# Fitting a minibinder to ribosomal protein S3ae

The starting design is a 72-residue minibinder that lays two helices against 30S ribosomal protein S3ae from a Candidatus Aenigmatarchaeota archaeon. Nothing here is measured: every structure and every effect on binding is a computed prediction.

Target sequence: MPVKKVKEWIKVLAPKAFEEKEIGKLLVSEEKNSIGRRIIVNALELVNNPNKYYLNFFFRVFKIENGVAYTEFDGFECTRDYISRMVLHKVKRMDLVQDIPTKDGVKLRVKSLLVAQKGIGEKCKKLMKKKAAEMILDFVQNSTVRDFLSKIMNDELKSRIFQELRKIYPLRYFEIRKVEVLR

Starting binder: HKKKKLTPEEREELEIRREELEKEKAILDAMIEFLFSIPGVLENKELKEISFKVMDRYREVFGELMFTAYLL

Predicted structure:
């Protein structure tokens, strides 16, 4: 091994779920030290859909081959500004945290936000949280990570859950505010 | 959609749009507050439908406002 390490830029690819699109470059001196690095990528860099400006994805480098860093999905979150503006006044915030394995065996910690119109009673809160938890469980259990991400990006998951929850009590928002991959 | 450097004209247009959206959001918020002060709002079909339409528009305006702020 040389006494001094030469640092070089290598390109970084998104996961296969995002067609391994080039998402940036990583300065690397030793390839093994770059395995496990997290890369934060805004959804606008992954898809040409301006409606997803509020999502930041986390990808983790799992291998480097032929000067290219490959990543896997490690989570996502809504930006702080996006979430904080949802709960300013005249609302009741409810949070859920669930650890759920996907169909393909990836354990996800799913953090959900329900923002109801002021005036919701405790019985309605319980019913709403129970219904949301059941639907989120069903969506995640019956999806691969790729399917789950597709349902996030096309708003299918959020739209379907929101429509069911508003039958119980008026909601201002329903959001999957953060997902973590548990290893 | 990557964030671009704005011309002075583009910035001014976005600032005006942001102001319009803030005003609309405030009006919609007041409408929601008024509607939910009405006894039995959720039990009257027409009032419930109006309430949901106003709340749907509120979410649209919120989304556009946040996107406008992101561009600035």

The binder's second helix makes most of the contact, running from F52, beside target R166 and P170, to Y70, beside target L44 and Y53. Its first helix adds some packing and salt bridges to target R85, K90 and R172. Each round mutates the reference, meaning the best design so far.

## The second helix and its neighbors

Round 1 tries R59V. Binder R59 lies against target F162, R172 and Y173, close to the like charge of R166. Compared with the reference, the mutation produces looser predicted binding. No reliable pose emerges, but valine may be too short to replace arginine's packing, even though it removes the repulsion.

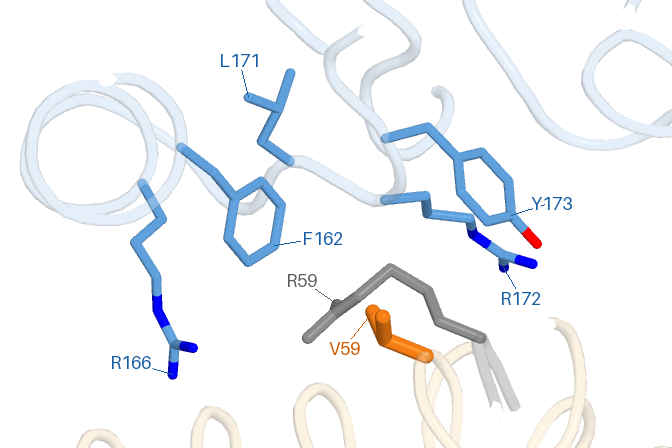
R59V near target F162, R172 and Y173, with the old side chain gray, the new one orange and target residues blue. Only one of the repeated predictions is pictured each time, with dashes for its possible hydrogen bonds; the text follows the consensus of the predictions, so the two can differ.

Round 2 makes F52K, replacing a ring that rests on target R166 and P170. With lysine installed, the design is predicted to be a far inferior binder. Its placement is uncertain, though trading nonpolar contact for a positive charge beside an arginine is a plausible cause.

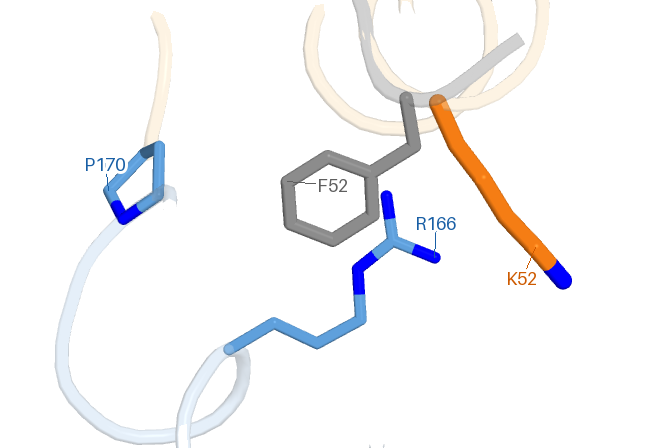
F52K, laid onto the earlier design's pose, beside target R166 and P170.

Round 3 combines F36H, F52L and L65N. Binder F36 sits on target Q117 and P170, binder F52 shares that proline, and binder L65 grazes target R85. Together the substitutions sharply reduce predicted affinity and leave no dependable pose. Losing both phenylalanines around the proline may matter, but no single mutation can be blamed.

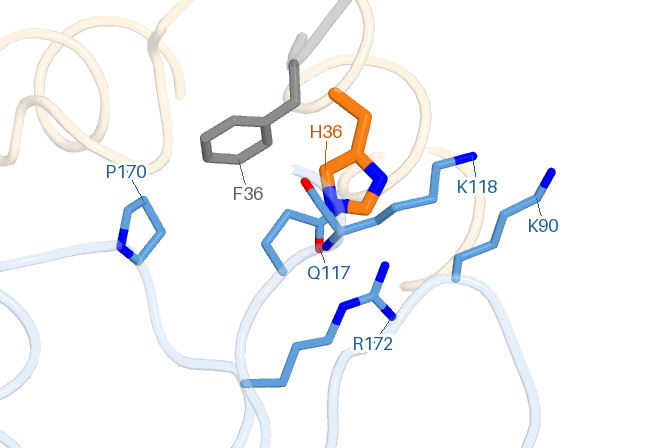
F36H, overlaid on the earlier pose, near target Q117 and P170.

Round 4 brings E33L, F52Q and R59M. Binder E33 forms a salt bridge with target K90, while binder F52 and R59 cover the patch around target P170 and Y173. The set comes out as strongly affinity-reducing in the prediction. The binding geometry is unresolved, and the lost charge pair, altered packing or both could be responsible.

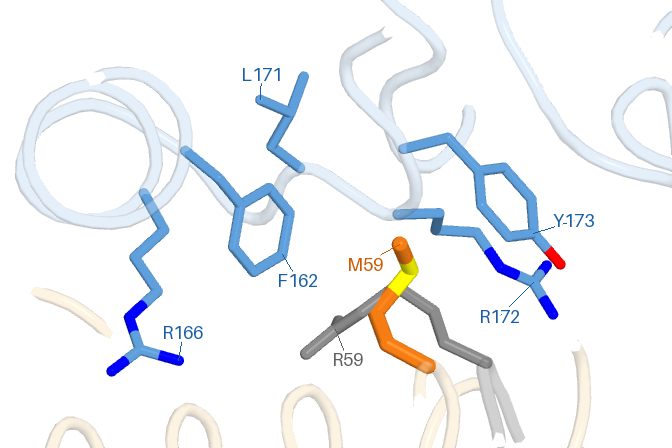
R59M among target F162, R166, R172 and Y173.

Round 5 tests F62W, enlarging a ring nestled among target Y82, R85, M86 and Y173. Against the reference, this produces much looser modelled binding. Tryptophan cannot be placed with confidence, and it may simply be too bulky for the pocket.

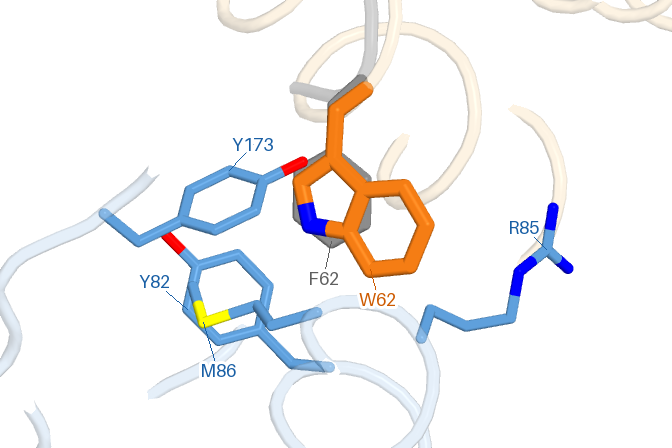
F62W, laid onto the earlier pose, among target Y82, R85, M86 and Y173.

Round 6 introduces M55K where methionine leans on target P170 and R172. With this change, the design is expected to prove a much poorer binder. No trustworthy pose results. Lysine has a similar reach, so the likely trouble is its charge, brought into a packed spot beside an arginine.

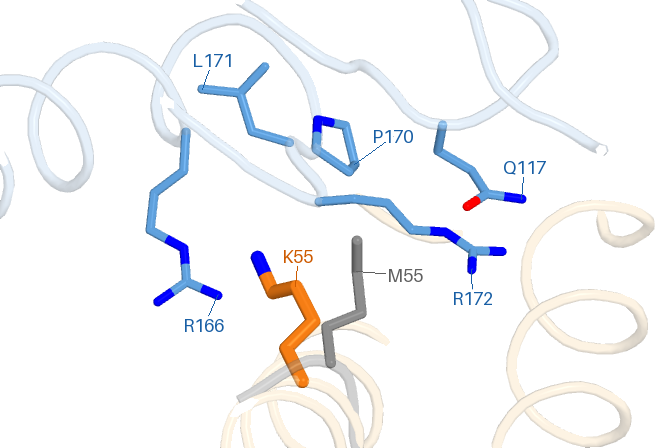
M55K, overlaid on the earlier pose, near target R166, P170 and R172.

## Salt bridges and the patch around target Y53

Round 7 makes D29Q in the first helix, where the aspartate pairs with target R172. The substitution reduces predicted affinity for the target. The new contacts are uncertain, but a neutral amide cannot form a salt bridge, which probably explains the loss.

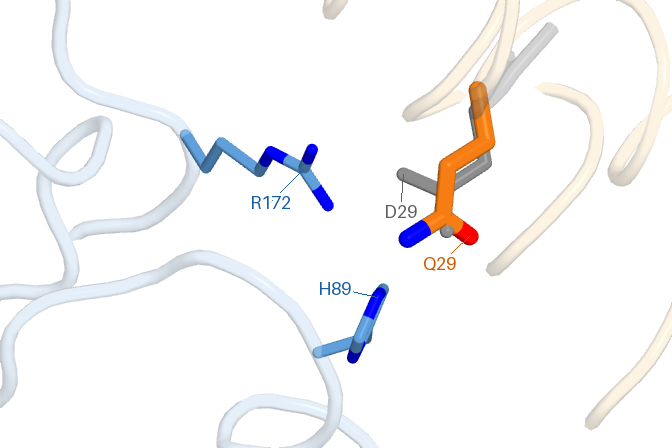
D29Q beside target H89 and R172.

Round 8 joins E33A, L65I and M66F. Binder E33 pairs with target K90, binder L65 skims target R85, and binder M66 fits among target Y53, D81, Y82 and R85. The computed verdict is strongly affinity-reducing, with no settled pose. A rigid ring might crowd the methionine's site, though its effect cannot be separated from the others.

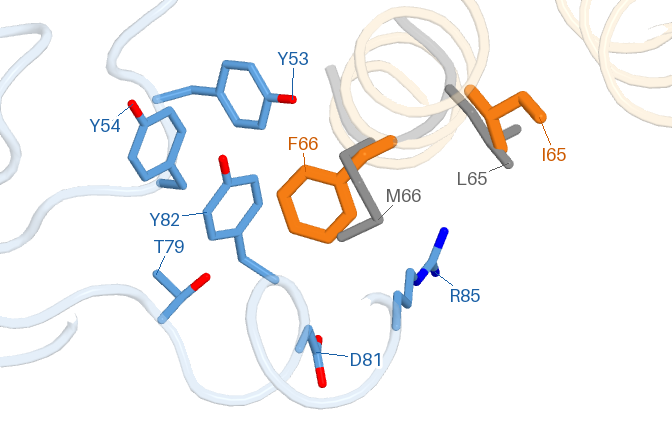
M66F and L65I near target Y53, D81, Y82 and R85.

Round 9 tries E22D, R59T and F67W. Binder E22 forms a salt bridge with target R85, binder R59 reaches target F162, R172 and Y173, and binder F67 covers target P50 and Y53. Relative to the reference, the trio produces looser predicted binding. Without a reliable pose, the shorter acid, the small threonine and the larger ring all remain suspects.

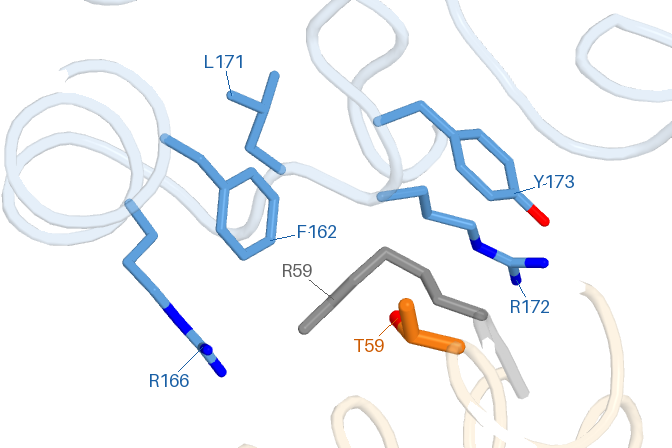
R59T near target F162, R172 and Y173.

Round 10 makes F67L alone, replacing the ring on target P50 and Y53. With leucine installed, the design is predicted to be a superior binder, and it becomes the reference. Binder L67 packs against target Y53 only. Elsewhere, binder E22 loses its salt bridge to target R85, and binder E33 and Y58 stop packing against target K90 and Y173, respectively. These losses do not explain the gain, although a smaller nonpolar group may seat more comfortably.

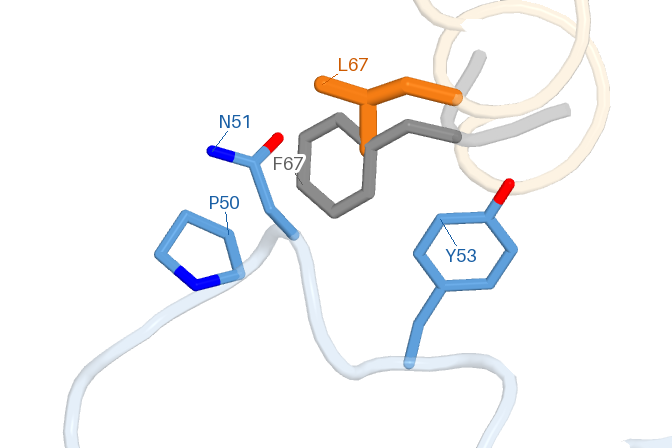
F67L beside target P50, N51 and Y53.

Round 11 adds D56I to the design now carrying L67. The original aspartate forms a salt bridge with target R166. The substitution greatly reduces modelled affinity and leaves the pose in doubt. Isoleucine offers that arginine no countercharge, which may matter especially with binder R59 nearby.

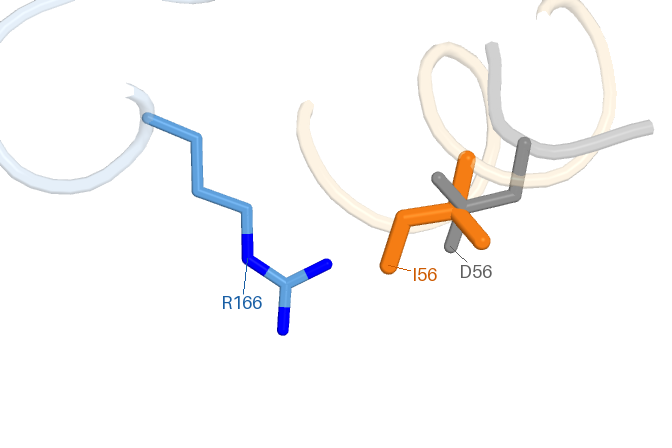
D56I beside target R166.

## Around target R172 and Y173

Round 12 combines F52I, R59E and L67E. In the reference, the phenylalanine contacts target R166 and P170, the arginine meets target F162, R172 and Y173, and the leucine touches target Y53. The prediction marks this set as strongly affinity-reducing. No clear pose emerges. Acids might seem suited to so basic a surface, but disturbing three packing positions probably outweighs any attraction.

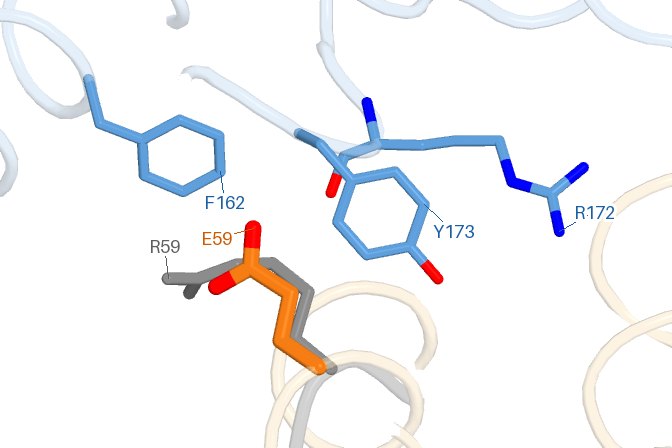
R59E near target F162, R172 and Y173.

Round 13 tests I32D, where isoleucine lies against target R172. Compared with the reference, it produces far looser predicted binding. The resulting arrangement is uncertain. An arginine offers a packing surface as well as a charge, and this position may need to cover that surface.

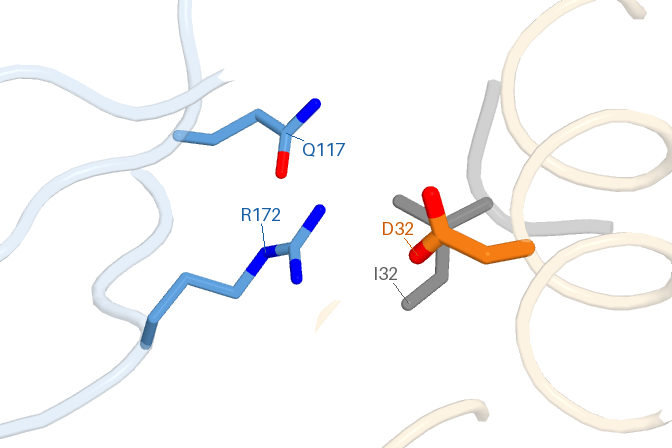
I32D, laid onto the earlier pose, beside target Q117 and R172.

Round 14 puts F62R into the pocket lined by target Y82, R85, M86 and Y173. With arginine in place of the ring, the design is expected to be a far weaker binder. Binder R62 hydrogen-bonds to the backbone of target R85, but the ring's packing is gone, as is the salt bridge from binder D29 to target R172. Taken with F62W, this suggests a pocket selective for both size and nonpolar character.

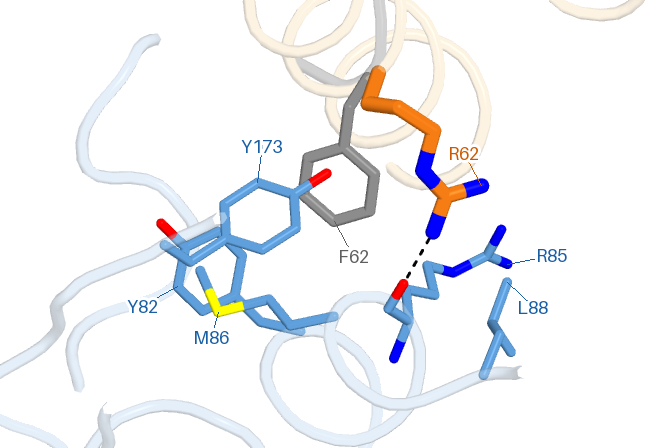
F62R among target Y82, R85, M86 and Y173.

Round 15 makes Y58V, at a tyrosine that now only brushes target R172 and Y173. The substitution enhances predicted affinity and is carried forward. Valine itself hardly reaches target Y173, but binder M55 gains packing against target L171. Removing a loosely engaged ring may let the neighboring helix turn settle in.

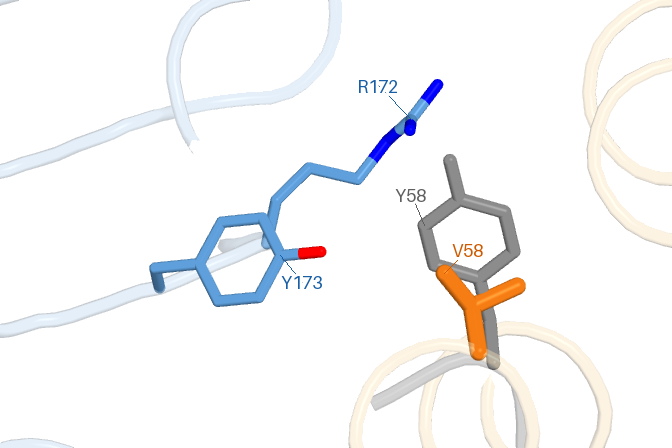
Y58V beside target R172 and Y173.

Round 16 brings M55D, R59Q and F62R. Binder M55 lies along target P170, L171 and R172, while binder R59 and F62 flank target Y173. The computed result is strongly affinity-reducing. Binder D55 forms a salt bridge with target R166, binder Q59 hydrogen-bonds to the backbone of target R172, and binder R62 rests on target Y173. However, binder D29 and E33 lose their salt bridges, and binder F52 leaves target P170. The new polar contacts apparently cannot repay those losses, and F62R was already costly alone.

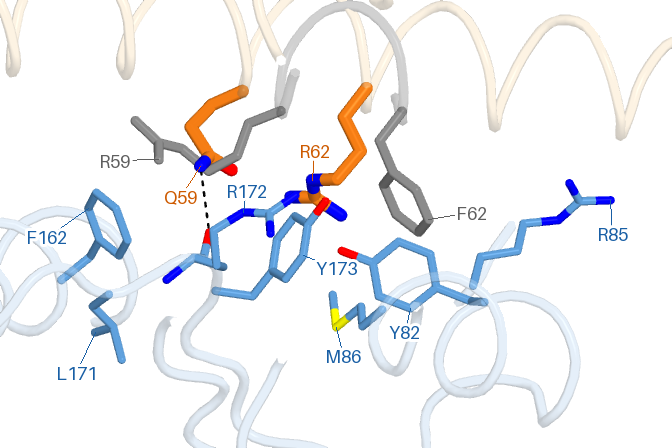
R59Q and F62R near target Y82, R85, F162, R172 and Y173.

Round 17 combines K25Y, F36L and V58H. Binder K25 has only glancing contact with target L88 and Y173, binder F36 sits on target Q117 and P170, and binder V58 grazes target Y173. Against the reference, the set produces tighter predicted binding, and all three are kept. Binder Y25 hydrogen-bonds to target Y173, binder L36 retains both of the ring's partners, and binder H58 lightly touches target R172 and Y173. The hydrogen bond is a plausible contributor, but none of these mutations is tested alone.

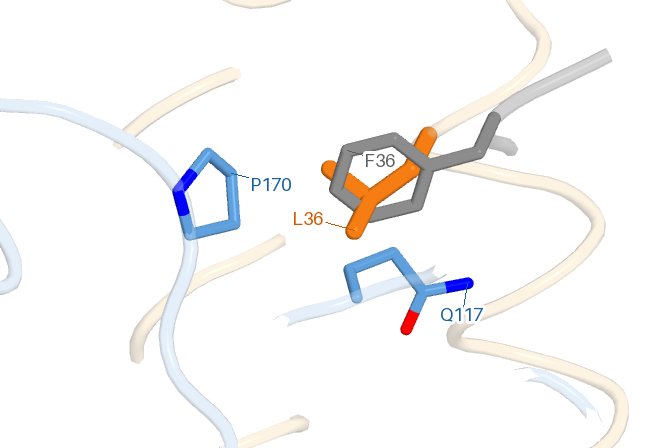
F36L beside target Q117 and P170.

## The interface as a whole

The best design comes from round 17. It differs from the start by K25Y, F36L, Y58H and F67L, and is predicted to bind far better, with a confidently modelled interface.

Final binder: HKKKKLTPEEREELEIRREELEKEYAILDAMIEFLLSIPGVLENKELKEISFKVMDRHREVFGELMLTAYLL

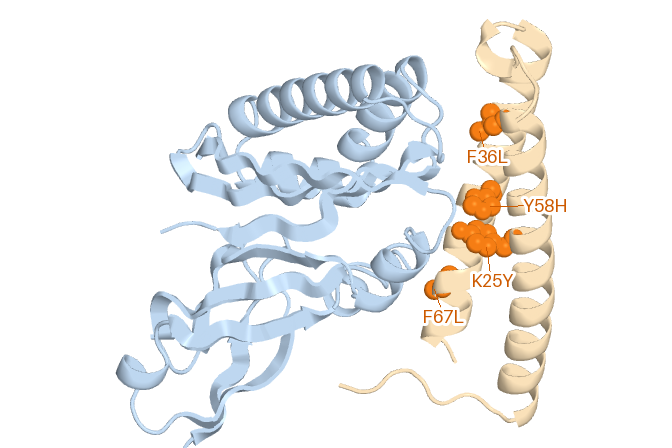
The final complex, with the target pale blue, the binder pale orange and side chains that differ from the start as orange spheres.

The predictions favor a nonpolar stripe along the binder's second helix: F52 and M55 over target P170, and F62 among target Y82, R85, M86 and Y173. Binder R59 is preferred to valine despite the nearby positive charge, probably for its reach. Near target Y53, leucine is favored over phenylalanine at binder position 67, and binder M66 seems worth keeping, though it changes only in combination.

Around that stripe, the predictions favor acids at binder positions 29 and 56, facing target R172 and R166, and a nonpolar side chain at binder position 32. The binder can do without tyrosine at 58, and it accommodates leucine at 36 alongside a hydrogen-bonding tyrosine at 25. The changes to avoid are charges like those tried at binder positions 32, 52, 55 and 62, a larger ring at 62, and the removal of either acid.